# Design review: an antibody Fv against ATPase inhibitor subunit zeta

The starting design was an antibody Fv that sat across a short loop and neighbouring helices of ATPase inhibitor subunit zeta from Inquilinus.

Target: MTSLDSRERAIEAAFQHDQETAFRIRTRRDRLLGFWAAELIGFAGAVADAYAADLVAEGVEQRQGSAIARKVRHDLAAHGVSLSAHRLGRKIDALERLARQQVMDESGALAKE

Starting design: VH: QVQLQQSRAELARPGASVKMSCKASGYTSTFPLIQWVKQRPGQALEWIGYILITVGISKNNQKFKDKATLTADKSSSTAYMQLSSLTSDDSAVYYCARPESRLIYWGQGTTLTVSS VL: DIVLTQSPAILSVTPGDSVSLSCRASQSVRNYLHWYQQRSHESPRLLITYATRLASGIPSRFSGNGSGTDFTLNINSVETEDFGMYFCQQADSTPETFGGGTKLEIK

Predicted structure:
């Protein structure tokens, strides 16, 4: 195995790791969003968990961020909770930042002795 | 109006398996959650777990992890519960329930009798 | 698991009496506490949701109060149709859990 072959494998592994990390962050964000929306609706416990799981599954299927936002706004409205697209967008952005922090902390990206 | 129709009473021998159903109709929610509950005579109700009919995602109470298997058929809006390795302790009435934001709907129950 | 302790286990009353049934949780369940009536060989009948909210079609002689760990179901002027089992359910935490019940019986 040449040093060039080793370098190519390292680049491919880093790319796959980045894609896996991005997926974990999106999935975590959607789960956090699901729990937040469930709380606004008045769901807790198993029902909140199920709502969050449903939202994560939708995010995996659709792959567009706007689809998740529309689903959440629709579900909130169906349960008497009105929220503008702008306010929901800001919440999703905040939850993405939180999701990134949680995923990075879990992967041990910070140095530990 | 949400209605939950459960399958008929079951009679089984120890060691067998049974599969019962809960058909949901009367759509009022944006996500189709079905919960399962066990009631033995003179005992408190026990939560078995839930299933999301549309995506087949389920979660069991740890107590029932190896006893109950939750599945669903999206096209018929039907949830299923299979109970395995039956013993007399599995003799009970089993309910399905669908929580909504303001109400909780219950099926009529399915009685399982396990006898040798 | 959150334990729900109901008291008394049996409550014997005459029609027309007013009663209170207790449900105590081992930790806070906020207001995610529901009350049910169950007559022999019937499915649970939802009475109260979220500790205080009267369910659709339930007579106003039923009411609920409490939050956190201590909850009460009140029946004002018990009627003959009210005899049976009463139990609470918490839906705040997984697994959901149920109380052991209070049997309301005719004296």
């Amino acid at each position: 195995m040449t040093s060039l072959d080793s370098r190519e494998r390292a680049i491919e592994a880093a790319f796959q790791h980045d894609q896996e990390t991005a997926f974990r962050i999106r999935t975590r964000r959607d789960r956090l969003l699901g729990f937040w929306a469930a709380e606004l609706i008045g769901f807790a416990g198993a029902v909140a968990d199920a709502y969050a799981a449903d939202l994560v599954a939708e995010g995996v299927e659709q792959r567009q961020g706007s689809a998740i936002a529309r689903k959440v706004r629709h579900d909130l409205a169906a349960h008497g909770v009105s929220l503008s697209a702008h306010r929901l967008g800001r919440k999703i952005d905040a939850l993405e930042r939180l999701a990134r922090q949680q995923v990075m902390d879990e992967s041990g990206a910070l140095a530990k002795e | 109006q949400v209605q939950l129709q459960q399958s008929r009473a079951e009679l089984a021998r120890p060691g067998a398996s049974v599969k019962m159903s809960c058909k949901a109709s009367g759509y009022t929610s944006t996500f189709p959650l079905i919960q399962w509950v066990k009631q033995r005579p003179g005992q408190a109700l026990e939560w078995i777990g839930y299933i999301l009919i549309t995506v087949g995602i389920s979660k069991n109470n740890q107590k029932f992890k190896d006893k109950a298997t939750l599945t669903a058929d999206k096209s018929s809006s039907t949830a299923y519960m299979q109970l395995s390795s039956l013993t007399s302790d599995d003799s009970a009435v089993y309910y399905c329930a669908r929580p909504e934001s303001r109400l909780i709907y219950w099926g009529q129950g399915t009685t399982l009798t396990v006898s040798s | 698991d959150i334990v729900l302790t109901q008291s008394p286990a049996i409550l014997s009353v005459t029609p027309g009496d007013s009663v209170s049934l207790s449900c105590r949780a081992s930790q806070s369940v906020r207001n995610y506490l529901h009350w049910y009536q169950q007559r022999s060989h019937e499915s649970p009948r939802l009475l109260i949701t979220y500790a205080t909210r009267l369910a659709s079609g339930i007579p106003s002689r039923f009411s609920g109060n409490g939050s956190g760990t201590d909850f009460t179901l009140n029946i004002n002027s018990v009627e003959t149709e009210d005899f049976g089992m009463y139990f609470c359910q918490q839906a705040d935490s997984t697994p959901e859990t149920f109380g052991g019940g209070t049997k309301l019986e005719i004296k």

Every structure and binding verdict here came from computation, not experiment. Numbering is sequential along each chain.

The heavy chain covered an alanine-rich target helix, with heavy-chain Phe31 against target Phe43, Val47, Ala50, Tyr51 and Asp54. The light chain lay along the preceding loop, hydrogen-bonding to the backbone of target Gly42, Gly45 and Ala46.

## The target loop and the edge of CDR-H2

Variant 1 combined heavy-chain Val55Leu with light-chain Tyr32Arg and Tyr50Arg. The valine had touched target Ala57, and the tyrosines target Gly42 and Ala44. Predicted affinity fell. Light-chain Arg32 formed a salt bridge with target Glu39, but hydrogen bonds to target Gly42 and Asp49 disappeared, perhaps outweighing it.

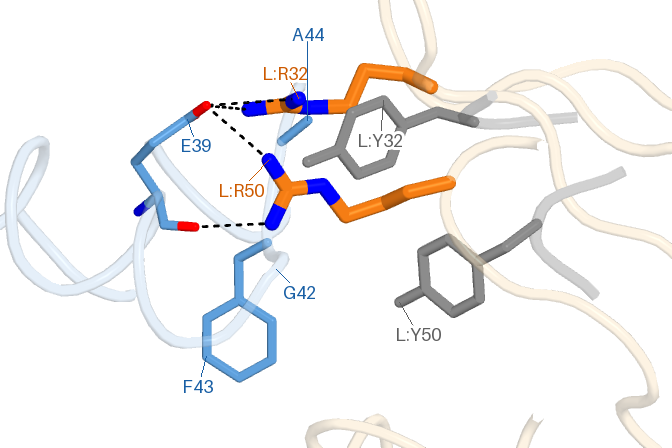
Light-chain Tyr32Arg and Tyr50Arg near target Glu39, Gly42 and Ala44, with old side chains gray, new ones orange and target residues blue. In every panel, a dashed line is a polar contact in that particular model; the discussion ignores those that don't recur across predictions.

Variant 2 made heavy-chain Gly56Ser, at a position without stable target contact. Predicted binding was essentially unchanged. Serine found no partner either, and glycine stayed.

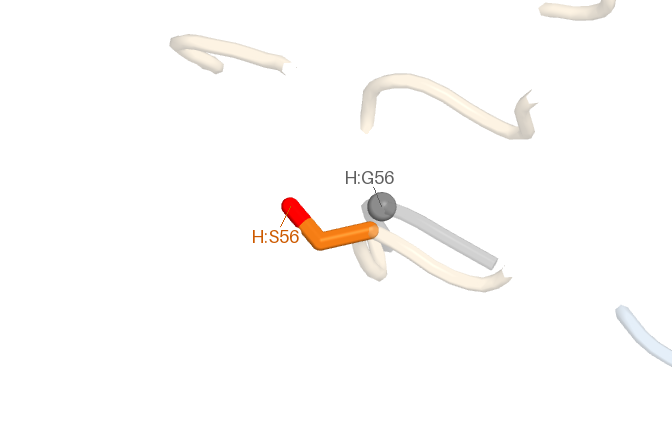
Heavy-chain Gly56Ser, with no target residue close enough to draw.

Variant 3, light-chain Thr94Ser, replaced a residue hydrogen-bonded to the target Ala46 backbone. The modelled interface improved, and this became the working design. Serine rested against Ala46 without that bond; shedding a methyl group may have eased the fit.

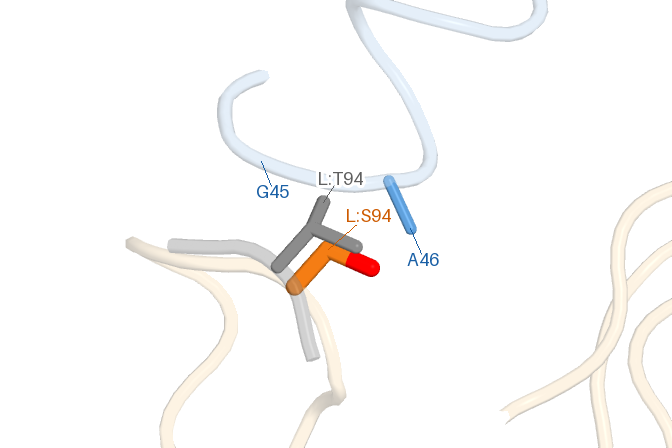
Light-chain Thr94Ser beside target Gly45 and Ala46.

## The helix face and its flanks

Variant 4 paired heavy-chain Phe31Tyr, at a contact with target Phe43 and Tyr51, with light-chain Tyr32Phe, against target Phe43 and Ala44. It underperformed in silico. Both rings kept their partners, so the contacts left the loss unexplained.

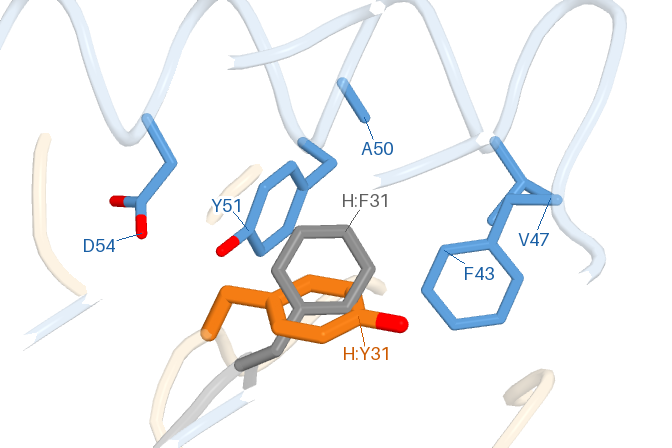
Heavy-chain Phe31Tyr among target Phe43, Val47 and Tyr51.

Variant 5 introduced heavy-chain Ser29Glu, Phe31Trp and Tyr50Lys. The serine had no regular partner, the phenylalanine met target Phe43 and Tyr51, and the tyrosine target Asp49 and Ala50. Predicted binding was greatly reduced. The complex could not be modelled reliably, leaving crowding by tryptophan only a guess.

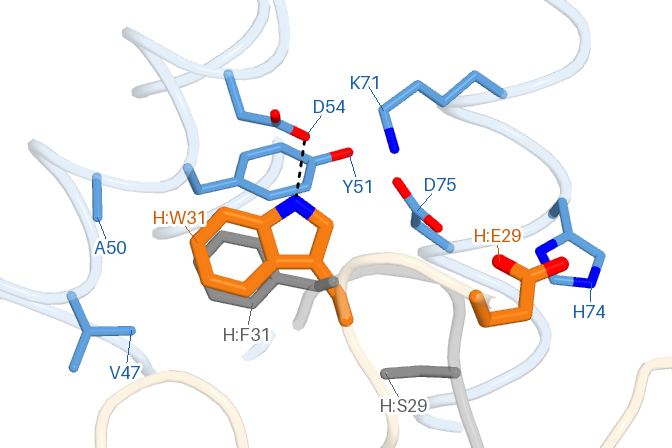
Heavy-chain Phe31Trp and Ser29Glu with target Tyr51, Asp54, Lys71 and Asp75.

Variant 6 carried heavy-chain Leu33Tyr and Tyr50Val with light-chain Tyr50Glu. The leucine had covered target Val47 and Ala50, while the tyrosines hydrogen-bonded to target Asp49 and Gly42, respectively. Predicted affinity fell sharply. Heavy-chain Tyr33 additionally reached target Phe43 and Tyr51, but removing two rings and their hydrogen bonds may have cost more.

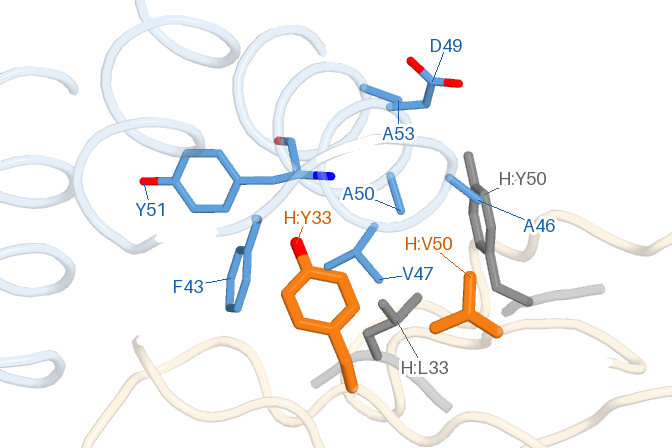
Heavy-chain Leu33Tyr and Tyr50Val around target Ala46, Val47, Asp49 and Ala50.

Variant 7 made heavy-chain Tyr50Trp, Val55Ser and Ser101Ile. The tyrosine had contacted target Asp49 and Ala50, the valine Ala57, and the serine Ile41 and His79. Predicted affinity rose, and all three changes were kept. Tryptophan covered target Ala46 and Ala50, isoleucine lay against target Ile41, Gly42 and Phe43, and the new serine only grazed Ala57. Added nonpolar burial plausibly outweighed the lost Asp49 hydrogen bond.

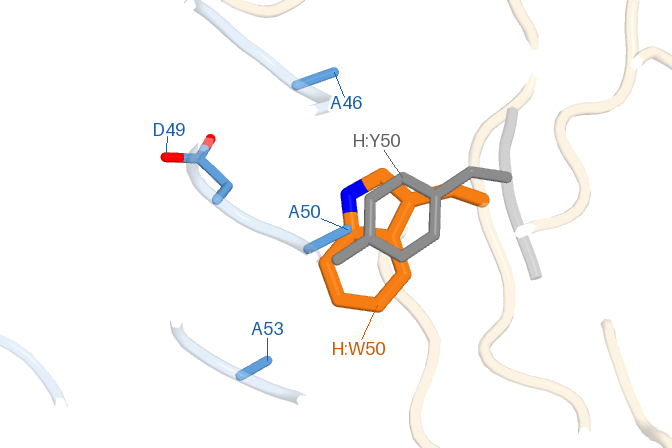
Heavy-chain Tyr50Trp over target Ala46, Asp49 and Ala50.

## The light-chain loops and their heavy-chain neighbours

Variant 8 combined light-chain Arg30Asn, Tyr32Ser and Asp92Ile. The arginine had brushed target Glu39 and Ala44, the tyrosine covered Ala44, and the aspartate shared a backbone hydrogen bond with Gly45. The modelled interface deteriorated badly. Light-chain Ala91 took over that bond, but packing on target Ala44 and Ala46 diminished, probably loosening the hold on the loop.

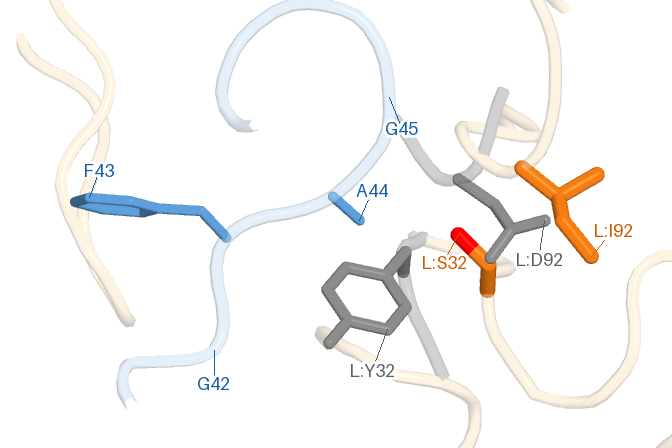
Light-chain Tyr32Ser and Asp92Ile along target Gly42 to Gly45.

Variant 9 joined heavy-chain Pro32Arg, where proline skimmed target Asp54, to light-chain Tyr32Phe, over target Ala44. It outperformed the working design in silico and replaced it. Phenylalanine stayed on Ala44, arginine made no lasting contact, and heavy-chain Thr30 gained a hydrogen bond to target Lys71. Removing proline may have let CDR-H1 resettle, though neither change was tested alone.

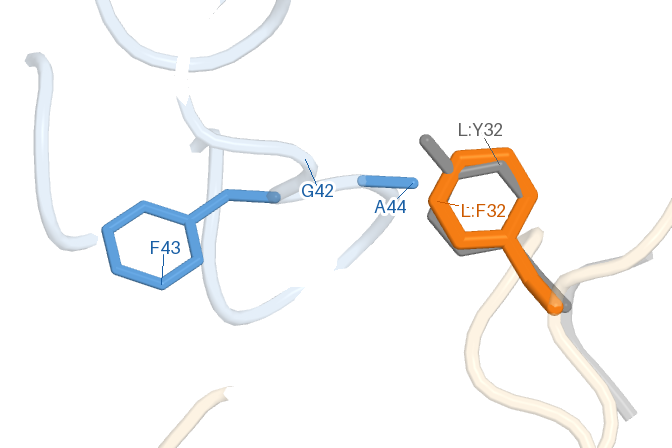
Light-chain Tyr32Phe beside target Gly42, Phe43 and Ala44.

Variant 10 made heavy-chain Trp50Tyr and Ile101Met with light-chain Ser94Thr. The tryptophan had covered target Ala46 and Ala50, the isoleucine Ile41 to Phe43, and the serine Ala46. Predicted binding was reduced. Hydrogen bonds to target Asp49 and Ala46 returned, but methionine lay against target His79 instead, and heavy-chain Phe31 lost target Val47 and Asp54. Packing apparently mattered more.

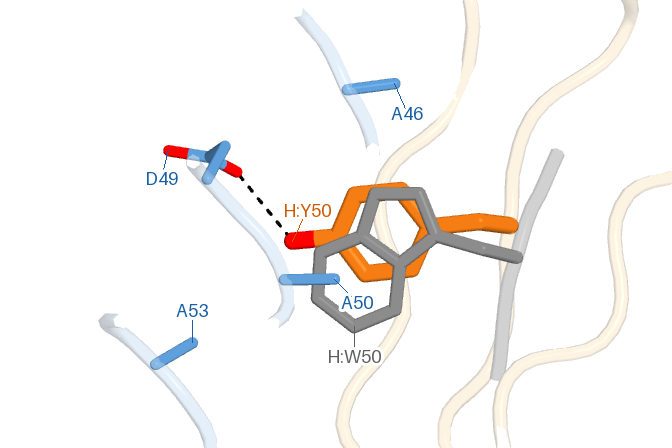
Heavy-chain Trp50Tyr near target Ala46, Asp49 and Ala50.

Variant 11 introduced light-chain Phe32Met and Ala91Val, where the ring covered target Ala44 and the alanine grazed Ala44 and Gly45. Predicted affinity held about level, and neither change was kept. Methionine maintained the Ala44 contact, suggesting that another nonpolar group could serve, although the backbone bond to target Gly45 was lost.

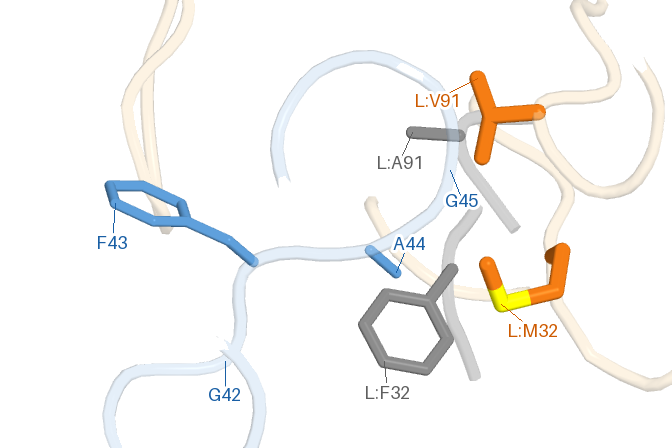
Light-chain Phe32Met and Ala91Val by target Ala44 and Gly45.

## CDR-H1 and CDR-L3

Variant 12 paired heavy-chain Phe31Ser with light-chain Asp92Glu. The ring had spanned target Phe43, Val47, Ala50, Tyr51 and Asp54; the aspartate's backbone bonded to target Gly45. The variant was expected to be a much weaker binder. Glutamate kept that bond, but serine left the patch uncovered, the likeliest cause. New salt bridges to target Asp54 and Glu39 did not compensate, and target Lys71 lost its hydrogen bond while facing the like charge of heavy-chain Arg32.

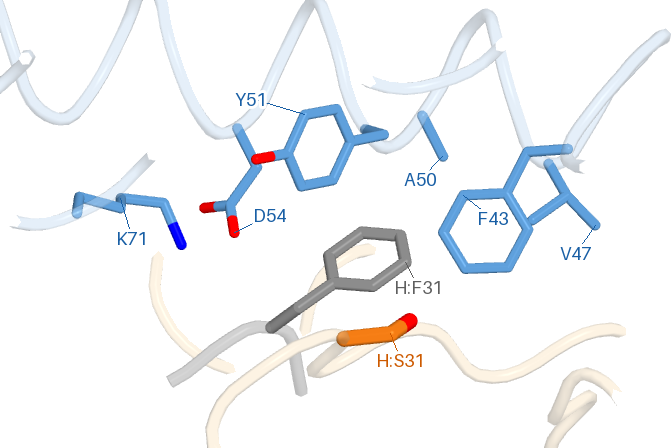
Heavy-chain Phe31Ser with target Phe43, Val47, Tyr51 and Asp54.

Variant 13 carried heavy-chain Thr30Tyr with light-chain Arg30Val and Ser94Val. The threonine had bonded to target Lys71, the arginine brushed Ala44, and the serine met Ala46. Predicted affinity fell steeply. Light-chain Val94 touched target Gly45, Ala46 and Asp49, but the Lys71 bond vanished and heavy-chain Phe31 lost target Phe43. Extra bulk may have shifted the fit.

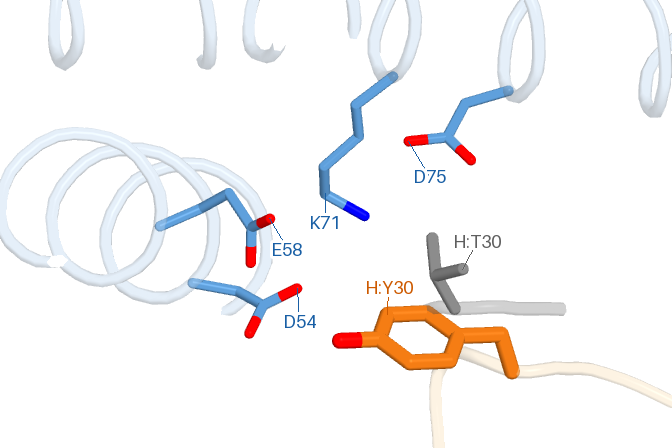
Heavy-chain Thr30Tyr near target Asp54, Glu58 and Lys71.

Variant 14 combined heavy-chain Leu33Val, over target Val47 and Ala50, with light-chain Asp92Glu, at the bond to target Gly45. Predicted binding was about the same, so the working design stood. The bond survived, as suits a backbone interaction. Valine scarcely reached Ala50, a loss perhaps offset by new contacts from heavy-chain Trp50 and light-chain Glu96 to target Ala46.

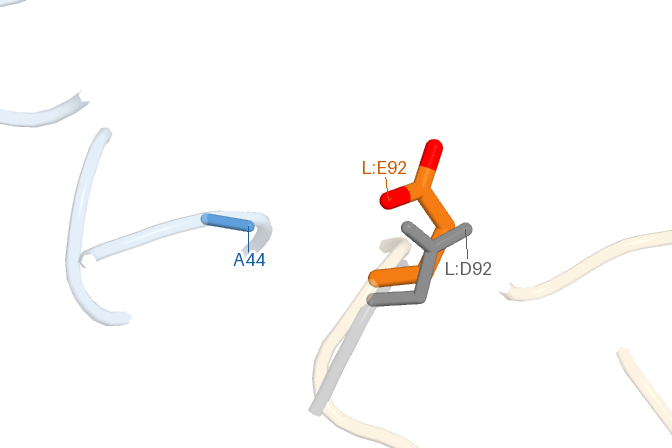
Light-chain Asp92Glu beside target Ala44.

## CDR-H2 and the rim

Variant 15 made heavy-chain Trp50Tyr alone, replacing the ring over target Ala46 and Ala50. The modelled interface deteriorated. Tyrosine kept Ala50 and hydrogen-bonded to target Asp49, which also gained a salt bridge from heavy-chain Lys59. Tryptophan's broader cover, extending to Ala46, seemed worth more than these polar contacts, which must compete with water.

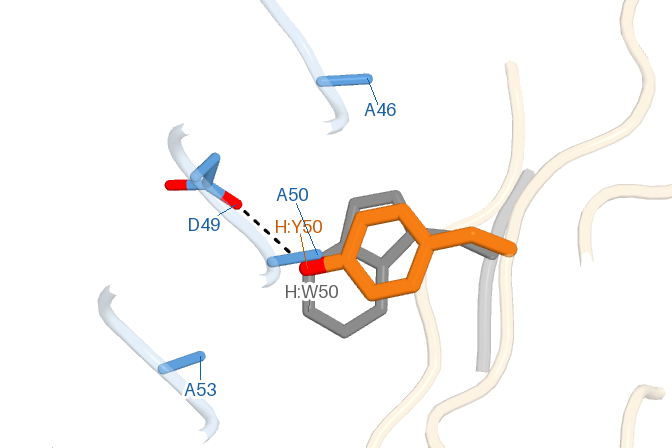
Heavy-chain Trp50Tyr against target Ala46, Asp49, Ala50 and Ala53.

Variant 16 introduced heavy-chain Thr30Ala and Ser55Gly with light-chain Ser93Lys. The threonine had bonded to target Lys71, while the serines skimmed target Ala57 and Gly45, respectively. It underperformed in silico. The new lysine stayed marginal, and alanine and glycine made no stable contact. Losing the Lys71 bond probably contributed, though packing on target Ala53 and Gly42 also lapsed.

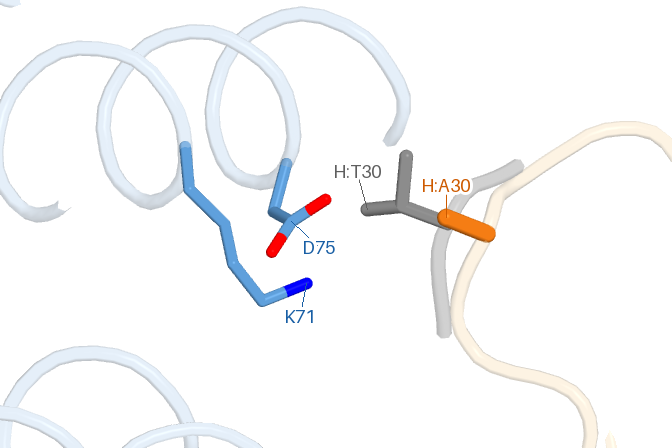
Heavy-chain Thr30Ala near target Lys71 and Asp75.

Variant 17 paired heavy-chain Leu52Asp with light-chain Arg30Tyr. The leucine had rested on target Ala53 and Asp54, and the arginine grazed target Ala44. Predicted binding was severely reduced. No dependable placement emerged, so repulsion between the new aspartate and target Asp54 remained a hypothesis.

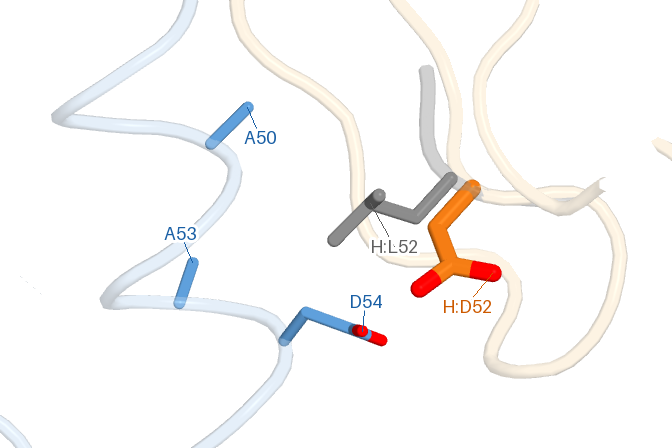
Heavy-chain Leu52Asp laid onto the earlier design's pose, with target Ala50, Ala53 and Asp54.

## The whole interface

Variant 9 was the best design overall, with predicted binding far better than at the start. It carried heavy-chain Pro32Arg, Tyr50Trp, Val55Ser and Ser101Ile, plus light-chain Tyr32Phe and Thr94Ser.

Final design: VH: QVQLQQSRAELARPGASVKMSCKASGYTSTFRLIQWVKQRPGQALEWIGWILITSGISKNNQKFKDKATLTADKSSSTAYMQLSSLTSDDSAVYYCARPEIRLIYWGQGTTLTVSS VL: DIVLTQSPAILSVTPGDSVSLSCRASQSVRNFLHWYQQRSHESPRLLITYATRLASGIPSRFSGNGSGTDFTLNINSVETEDFGMYFCQQADSSPETFGGGTKLEIK

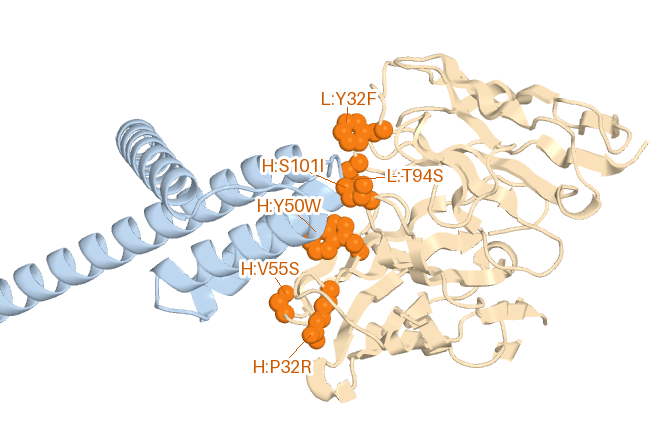
The final complex, with the target pale blue, the binder pale orange and side chains that differ from the start as orange spheres.

The predictions favored nonpolar cover of the target helix and loop: heavy-chain Phe31 on the patch around target Phe43 and Tyr51, heavy-chain Trp50 over target Ala46 and Ala50, and aliphatic heavy-chain Leu52 and Ile101 on the flanks. They also favored a nonpolar light-chain residue 32, a small light-chain Ser94, and hydrogen bonds from heavy-chain Thr30 and light-chain Tyr50. Of these preferences, only heavy-chain Trp50 and light-chain Ser94 were isolated by single changes.

The predictions disfavored variants that replaced heavy-chain Phe31 or Thr30, put charge at heavy-chain 50 or 52 or light-chain 50, or gave up packing in exchange for hydrogen bonds and salt bridges to the target's acidic residues.